How can a small helical protein grip a surface that mixes aromatic rings, aliphatic side chains, backbone groups and charge? That is the problem posed by this site on a DUF6932 family protein from Mycolicibacterium.

Target sequence: MLPALQGDDGLLPVGVHKASIADIRKRFGSKSVSTGGRRRDIIIDALDVYARMVRSEFLKPTIWVNGGLVTAKKWAEPDDADIAVFVDPAQFGADVEEKLKLLRTGTADHLTIQKKTLDNVQIKPMGGLIDGYIMADSPPSRRYWHNLFSSVRLADRSISNTLTKGFVELT

Starting binder, 74 residues: GLEELKRLEDRIKQAIRDLDQQQEDIFPALAAAGLTMATSKAGRREFMAKKAQVIYLLQELSRVQEAMRRVRAQ

A model of the two together, with the target as the first chain:
Amino acid sequence: MLPALQGDDGLLPVGVHKASIADIRKRFGSKSVSTGGRRRDIIIDALDVYARMVRSEFLKPTIWVNGGLVTAKKWAEPDDADIAVFVDPAQFGADVEEKLKLLRTGTADHLTIQKKTLDNVQIKPMGGLIDGYIMADSPPSRRYWHNLFSSVRLADRSISNTLTKGFVELT
Amino acid sequence: GLEELKRLEDRIKQAIRDLDQQQEDIFPALAAAGLTMATSKAGRREFMAKKAQVIYLLQELSRVQEAMRRVRAQ
């Protein structure tokens, strides 16, 4: 059961909160957060499928979920779910690129052997509904995403200097 | 031989540890400039570049470890 949301923007309290797809739909679905339309439910459906795909490719991944989807903010409709996936480094063998190809947000340079940073076009999984990043699990990778996912974006689109929030670990 | 493969394995593991430390070092450098990962595009870019290098080295490590297994089986 997710804890009560805090503040006018409906933020999770600071910390990592374990939740199922059902828990996320109940708290953050289109019936629960009136932003006009059904986009939240579509993103949650994509998250469900995405998590199943990740779990079919990797053993015991940790999956963190962030973004407007896991808030009750009324001033911004979420476009996607922000996802960080942590996988035991031992699973990053020679075949890992084939596993990552459809699951990660990447650029066109991830599809070629030549690095061309100036031509980067973001390719997001699930038709753009998932902004997904898959990492070898390590203390700095967890620190990076914990810090990024705890940050609060204000209605003026700036990052708060004083507020932090929670996010979800998907079960 | 096996000794050369073991030395290569150790060098790759050390390079990975060094990259992990470099990733950790980004955080205090940002803080000293009054920034966070959320407010620094350059910081996020540096972190992601080092993450990509770690993934590459993990693939190389896997190849070296497989080569060592083949030598030991002989």

Every structure and outcome here reflects a computed view of the interface, with no laboratory measurement behind it.

The binder's first helix meets the target helix carrying Pro140, Arg143 and Tyr144, and a binder loop reaches target Leu148 and Ile159. The second helix runs from target Tyr144 past Met135 to the region around Phe92. Each variant is compared with the reference, the best design so far, which at first is the starting binder.

## A31S in helix 1

Is the A31S variant worse at binding the target than the reference? Yes, it is predicted to be far worse. Binder Ala31 has no stable contact with the target, yet with serine the binder cannot be placed reliably. The contacts do not explain this, though serine's lower helix propensity may unsettle the fold.

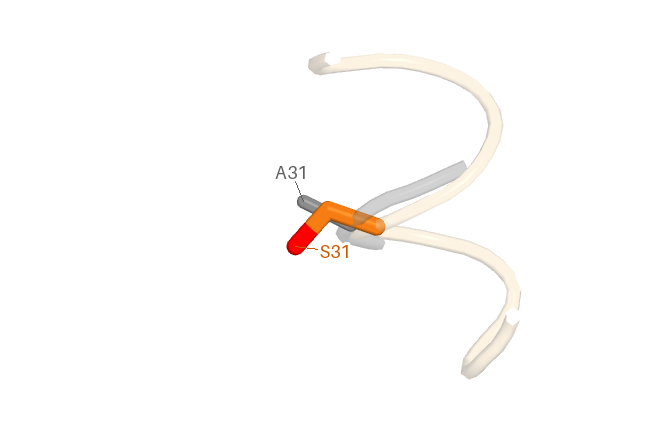
Binder edit A31S, with the old side chain gray and the new one orange; target residues, blue in close-ups, are too distant to appear here. Here and below, any dashes link polar atoms that lie close in one sampled model; the text goes by what most predictions agree on, which may be fewer bonds.

## L8E in helix 1

Will L8E let the binder engage the target more strongly? Yes, stronger binding is predicted, and this variant becomes the reference. Neither leucine nor glutamate at binder position 8 keeps a contact with the target, so the benefit is presumably indirect, perhaps arising within the binder's own helices.

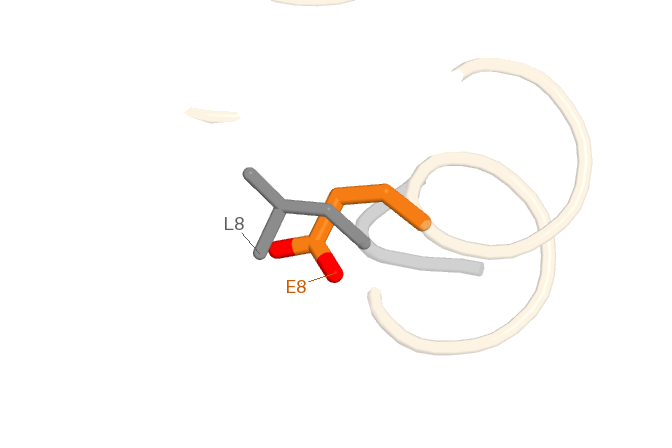
Binder edit L8E, with no target residue near enough to show.

## R44L in helix 2

What does R44L do to complex formation? It is predicted to disfavour it heavily. Binder Arg44 lies against target Tyr144 and Leu148, whereas the leucine variant has no dependable docking arrangement. Those neighbours might seem to invite a hydrophobic residue, but leucine may lack the reach or the charged tip that this position needs.

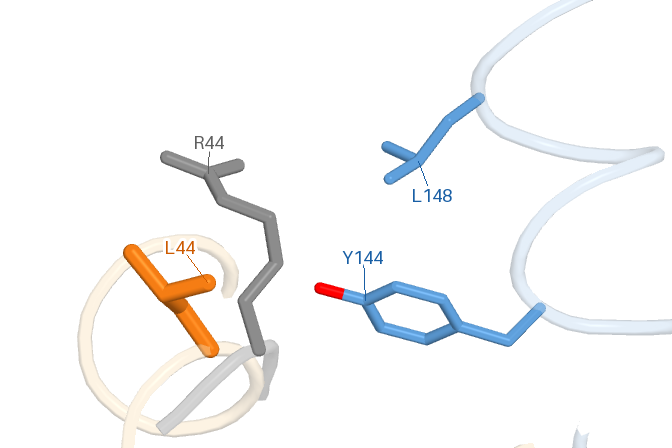
Binder edit R44L beside target Tyr144 and Leu148.

## E24R in helix 1

Is E24R a gain-of-affinity edit? No, predicted affinity falls sharply. Binder Glu24 touches target Pro140 and forms a salt bridge with target Arg143. After the charge reversal, no convincing complex emerges, probably because an attractive pair has become two positive groups facing each other.

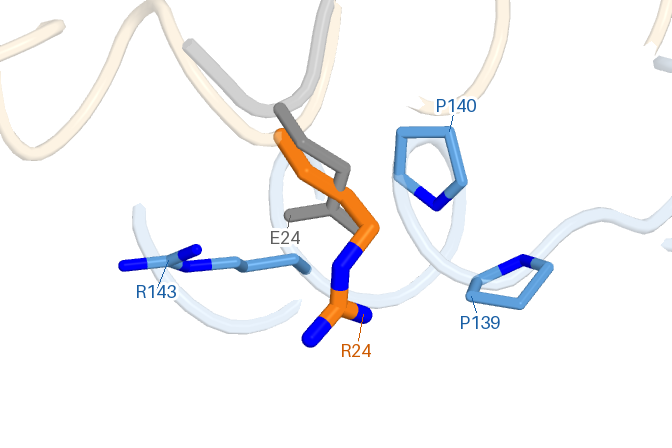
Binder edit E24R with target Pro139, Pro140 and Arg143.

## F27W in helix 1

Does the F27W variant bind less well than the reference? Yes, far less well in the prediction. Binder Phe27 rests against target Arg143 and Tyr144, but with tryptophan the binder's placement becomes uncertain. The side chain is still aromatic, which suggests that the larger double ring does not fit the space.

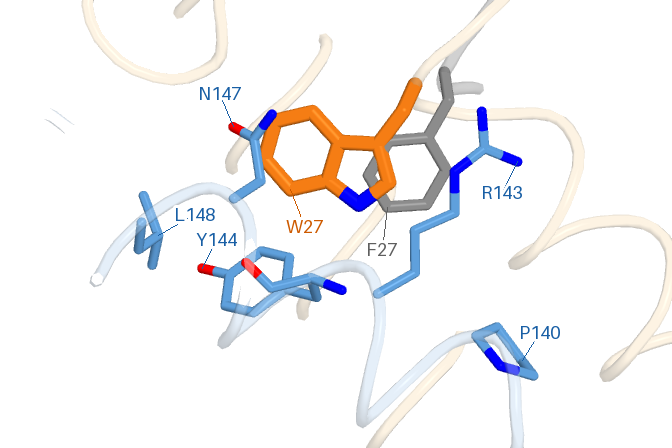
Binder edit F27W among target Pro140, Arg143, Tyr144, Asn147 and Leu148.

## F27E in helix 1

Will F27E give the binder a firmer hold? No, the expected hold is much weaker, and no reliable bound structure is found. Glutamate could in principle pair with target Arg143, but it gives up the ring that meets both that residue and Tyr144. Taken with tryptophan, this implies a need for a nonpolar face of about phenylalanine's size.

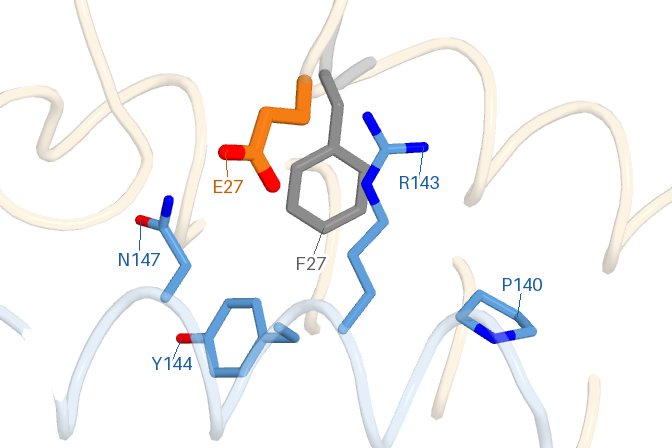
Binder edit F27E among target Pro140, Arg143, Tyr144 and Asn147.

## K51E in helix 2

How does K51E affect complex formation? It is predicted to favour it, so the reference now carries L8E/K51E. Like the lysine before it, binder Glu51 contacts target Met135 and hydrogen bonds to the backbone of target Ala136. Nearby, binder Met48 trades target Trp145 for Met135. Since position 51 keeps its partners, the gain may come from removing a poorly suited positive charge or from subtle repacking.

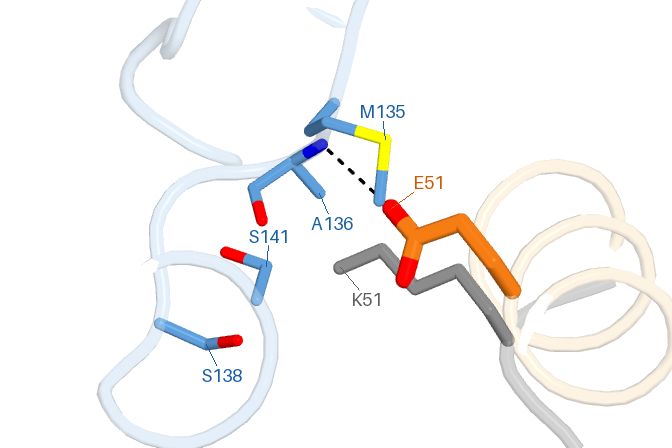
Binder edit K51E near target Met135, Ala136, Ser138 and Ser141.

## D20Y in helix 1

Does D20Y raise affinity? No, computed affinity is about the same, and the reference keeps aspartate. Binder Asp20 touches target Pro140, and tyrosine reaches target Ser138 as well. The wider contact apparently adds little, perhaps because it lies at the interface's edge.

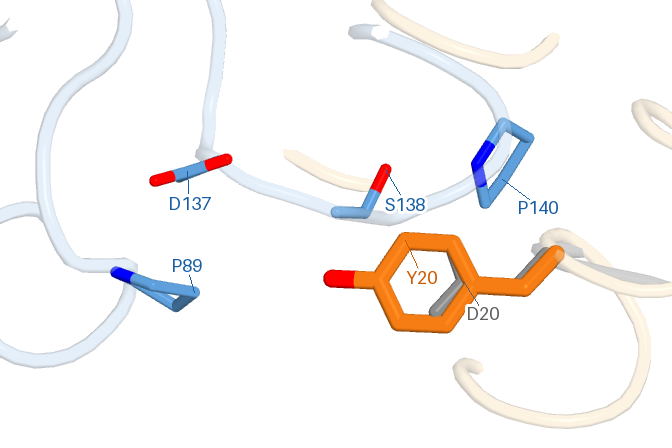
Binder edit D20Y with target Pro89, Asp137, Ser138 and Pro140.

## D20E in helix 1

Is the D20E variant a poorer binder than the reference? No, it is predicted to be equivalent, and it is not carried forward. Glutamate lengthens the side chain by one methylene while preserving the negative charge and the contact with target Pro140, so the target probably sees little difference.

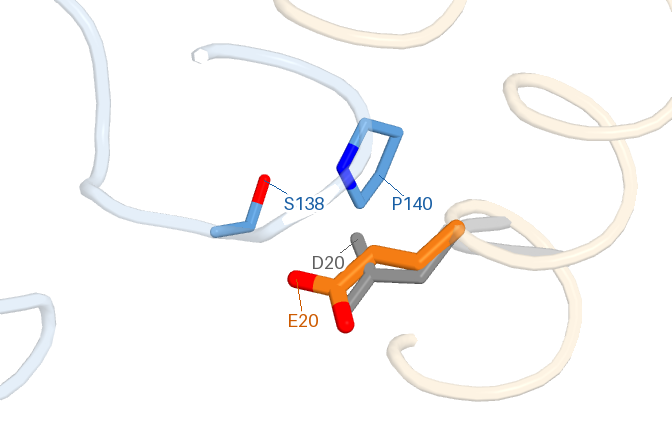
Binder edit D20E beside target Ser138 and Pro140.

## F47H in helix 2

Will F47H strengthen engagement with the target? No, modelled binding is weaker. Binder Phe47 sits against target Pro140, Ser141 and Tyr144. Histidine keeps the Tyr144 contact and hydrogen bonds to the Pro140 backbone, but loses the packing with Ser141. Binder Glu51 gains a hydrogen bond to that serine, and binder Met48 shifts from target Met135 back to Trp145. The new polar bonds seem not to repay the loss of a larger, more hydrophobic ring.

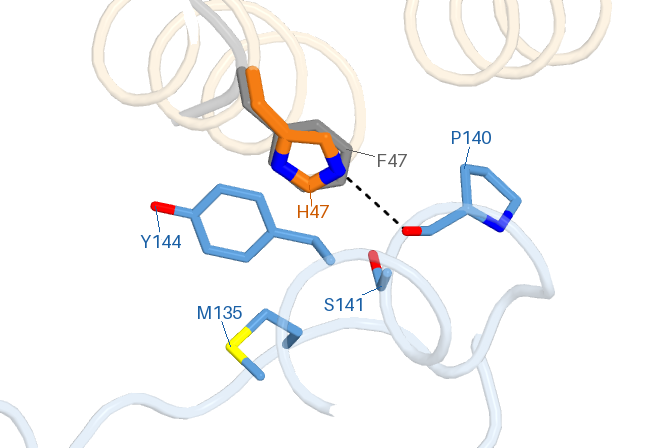
Binder edit F47H among target Met135, Pro140, Ser141 and Tyr144.

## M37I in the loop

What happens to complex formation with M37I? It is predicted to be essentially unaffected, so methionine stays. Both side chains at binder position 37 nestle against target Tyr144 and Leu148, suggesting that a branched hydrophobic group covers this patch about as well as a flexible one.

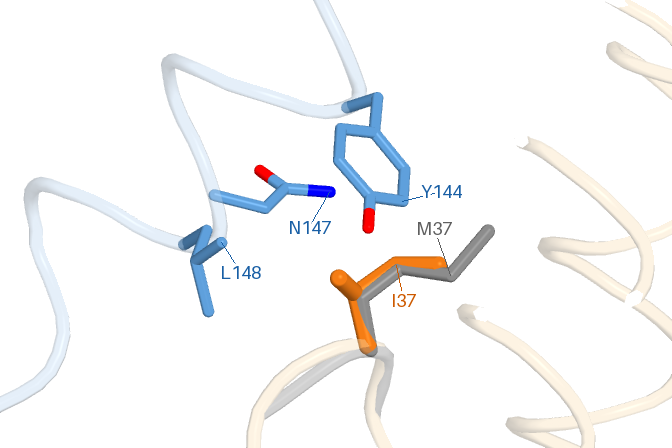
Binder edit M37I with target Tyr144, Asn147 and Leu148.

## M37S in the loop

Is M37S an edit that improves affinity? No, it greatly reduces predicted affinity. Serine loses methionine's contacts with target Tyr144 and Leu148 and finds no lasting replacement. Other contacts shift too: binder Gln23 leaves target Pro140, binder Phe27 exchanges target Arg143 for Asn147, and binder Met48 exchanges target Tyr144 for Tyr133. A backbone hydrogen bond appears between binder Arg44 and target Tyr144. Hydrophobic bulk in the loop therefore seems to help seat both helices.

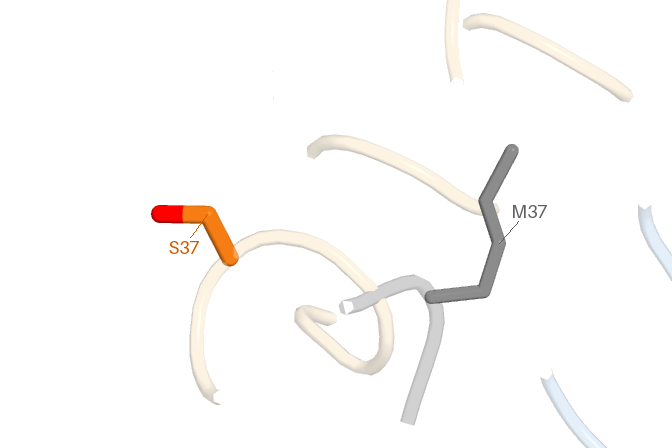
Binder edit M37S, with no target residue within drawing distance.

## E51S in helix 2

Is the E51S variant worse at binding than the reference? No, the two are predicted to be comparable, and Glu51 is retained. Serine only grazes target Met135 and lacks the hydrogen bond to target Ala136, while binder Met48 regains target Trp145. Glutamate's contacts thus look dispensable, and the earlier gain may owe more to lysine's removal.

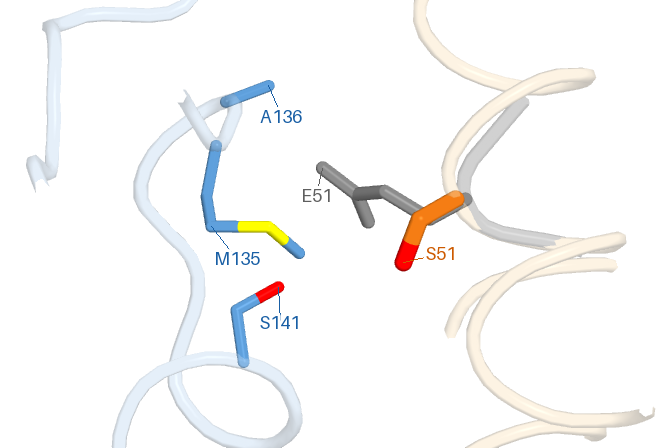
Binder edit E51S near target Met135, Ala136 and Ser141.

## R44K in helix 2

Will R44K make the binder grip more tightly? No, predicted strength is about equal, and arginine remains. Lysine preserves the contacts with target Tyr144 and Leu148. Set beside the leucine variant, this points to a need for a long, positively charged side chain, which can lay its methylenes on nonpolar surface while its tip stays hydrated.

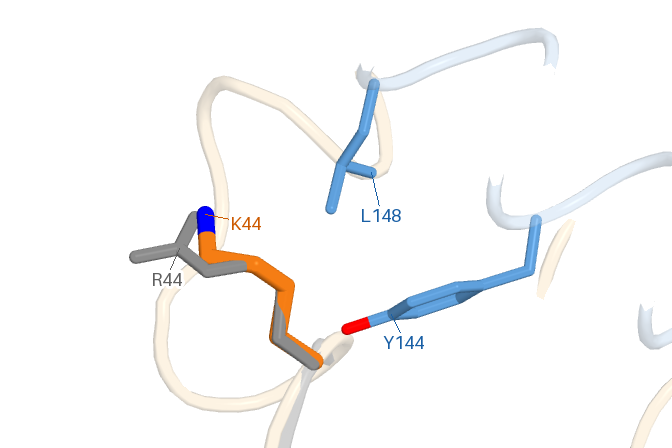
Binder edit R44K beside target Tyr144 and Leu148.

## D20S in helix 1

How does complex formation respond to D20S? It is predicted to stay much the same, and the reference stands. Serine only brushes target Pro140, where aspartate makes fuller contact. With tyrosine and glutamate also tolerated, binder position 20 appears to contribute little.

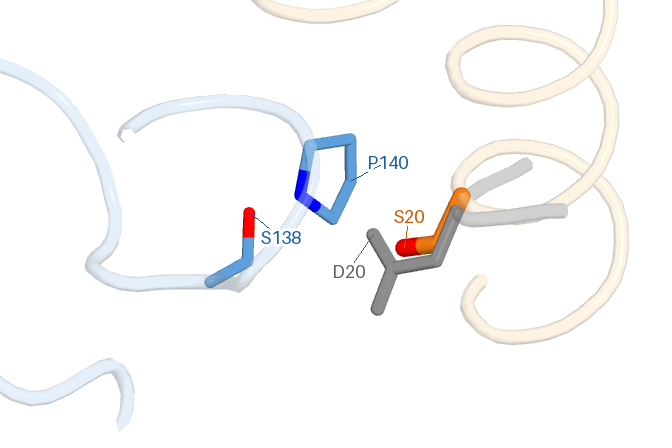
Binder edit D20S beside target Ser138 and Pro140.

## The design and its target

The best design is L8E/K51E, predicted to bind far better than the starting binder, through a confidently modelled interface.

Final sequence: GLEELKREEDRIKQAIRDLDQQQEDIFPALAAAGLTMATSKAGRREFMAKEAQVIYLLQELSRVQEAMRRVRAQ

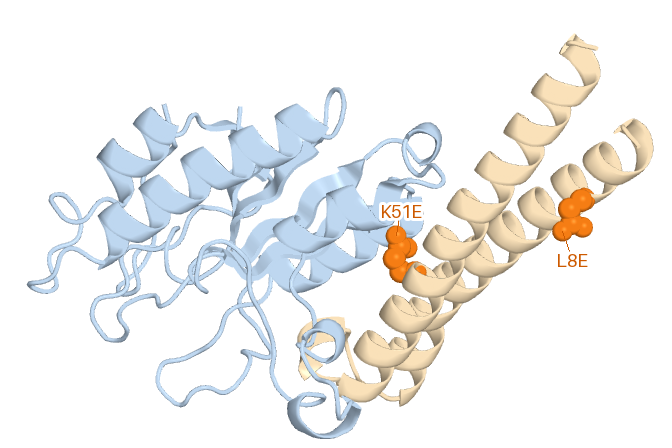
The whole final complex, with the target pale blue, the binder pale orange and the L8E/K51E side chains as orange spheres.

The predictions favour a binder that surrounds target Tyr144 and its neighbours with phenylalanines at binder positions 27 and 47, a hydrophobic methionine or isoleucine at 37, and arginine or lysine at 44, while binder Glu24 pairs with target Arg143. They prefer glutamate or serine to lysine at binder position 51 and allow variety at 20. Away from direct contact, they prefer glutamate to leucine at 8 and alanine to serine at 31. The binder edits they warn against are reversing the charge at 24, enlarging or charging the side chain at 27, putting leucine at 44, and exchanging hydrophobic surface at 37 or 47 for a smaller, more polar group.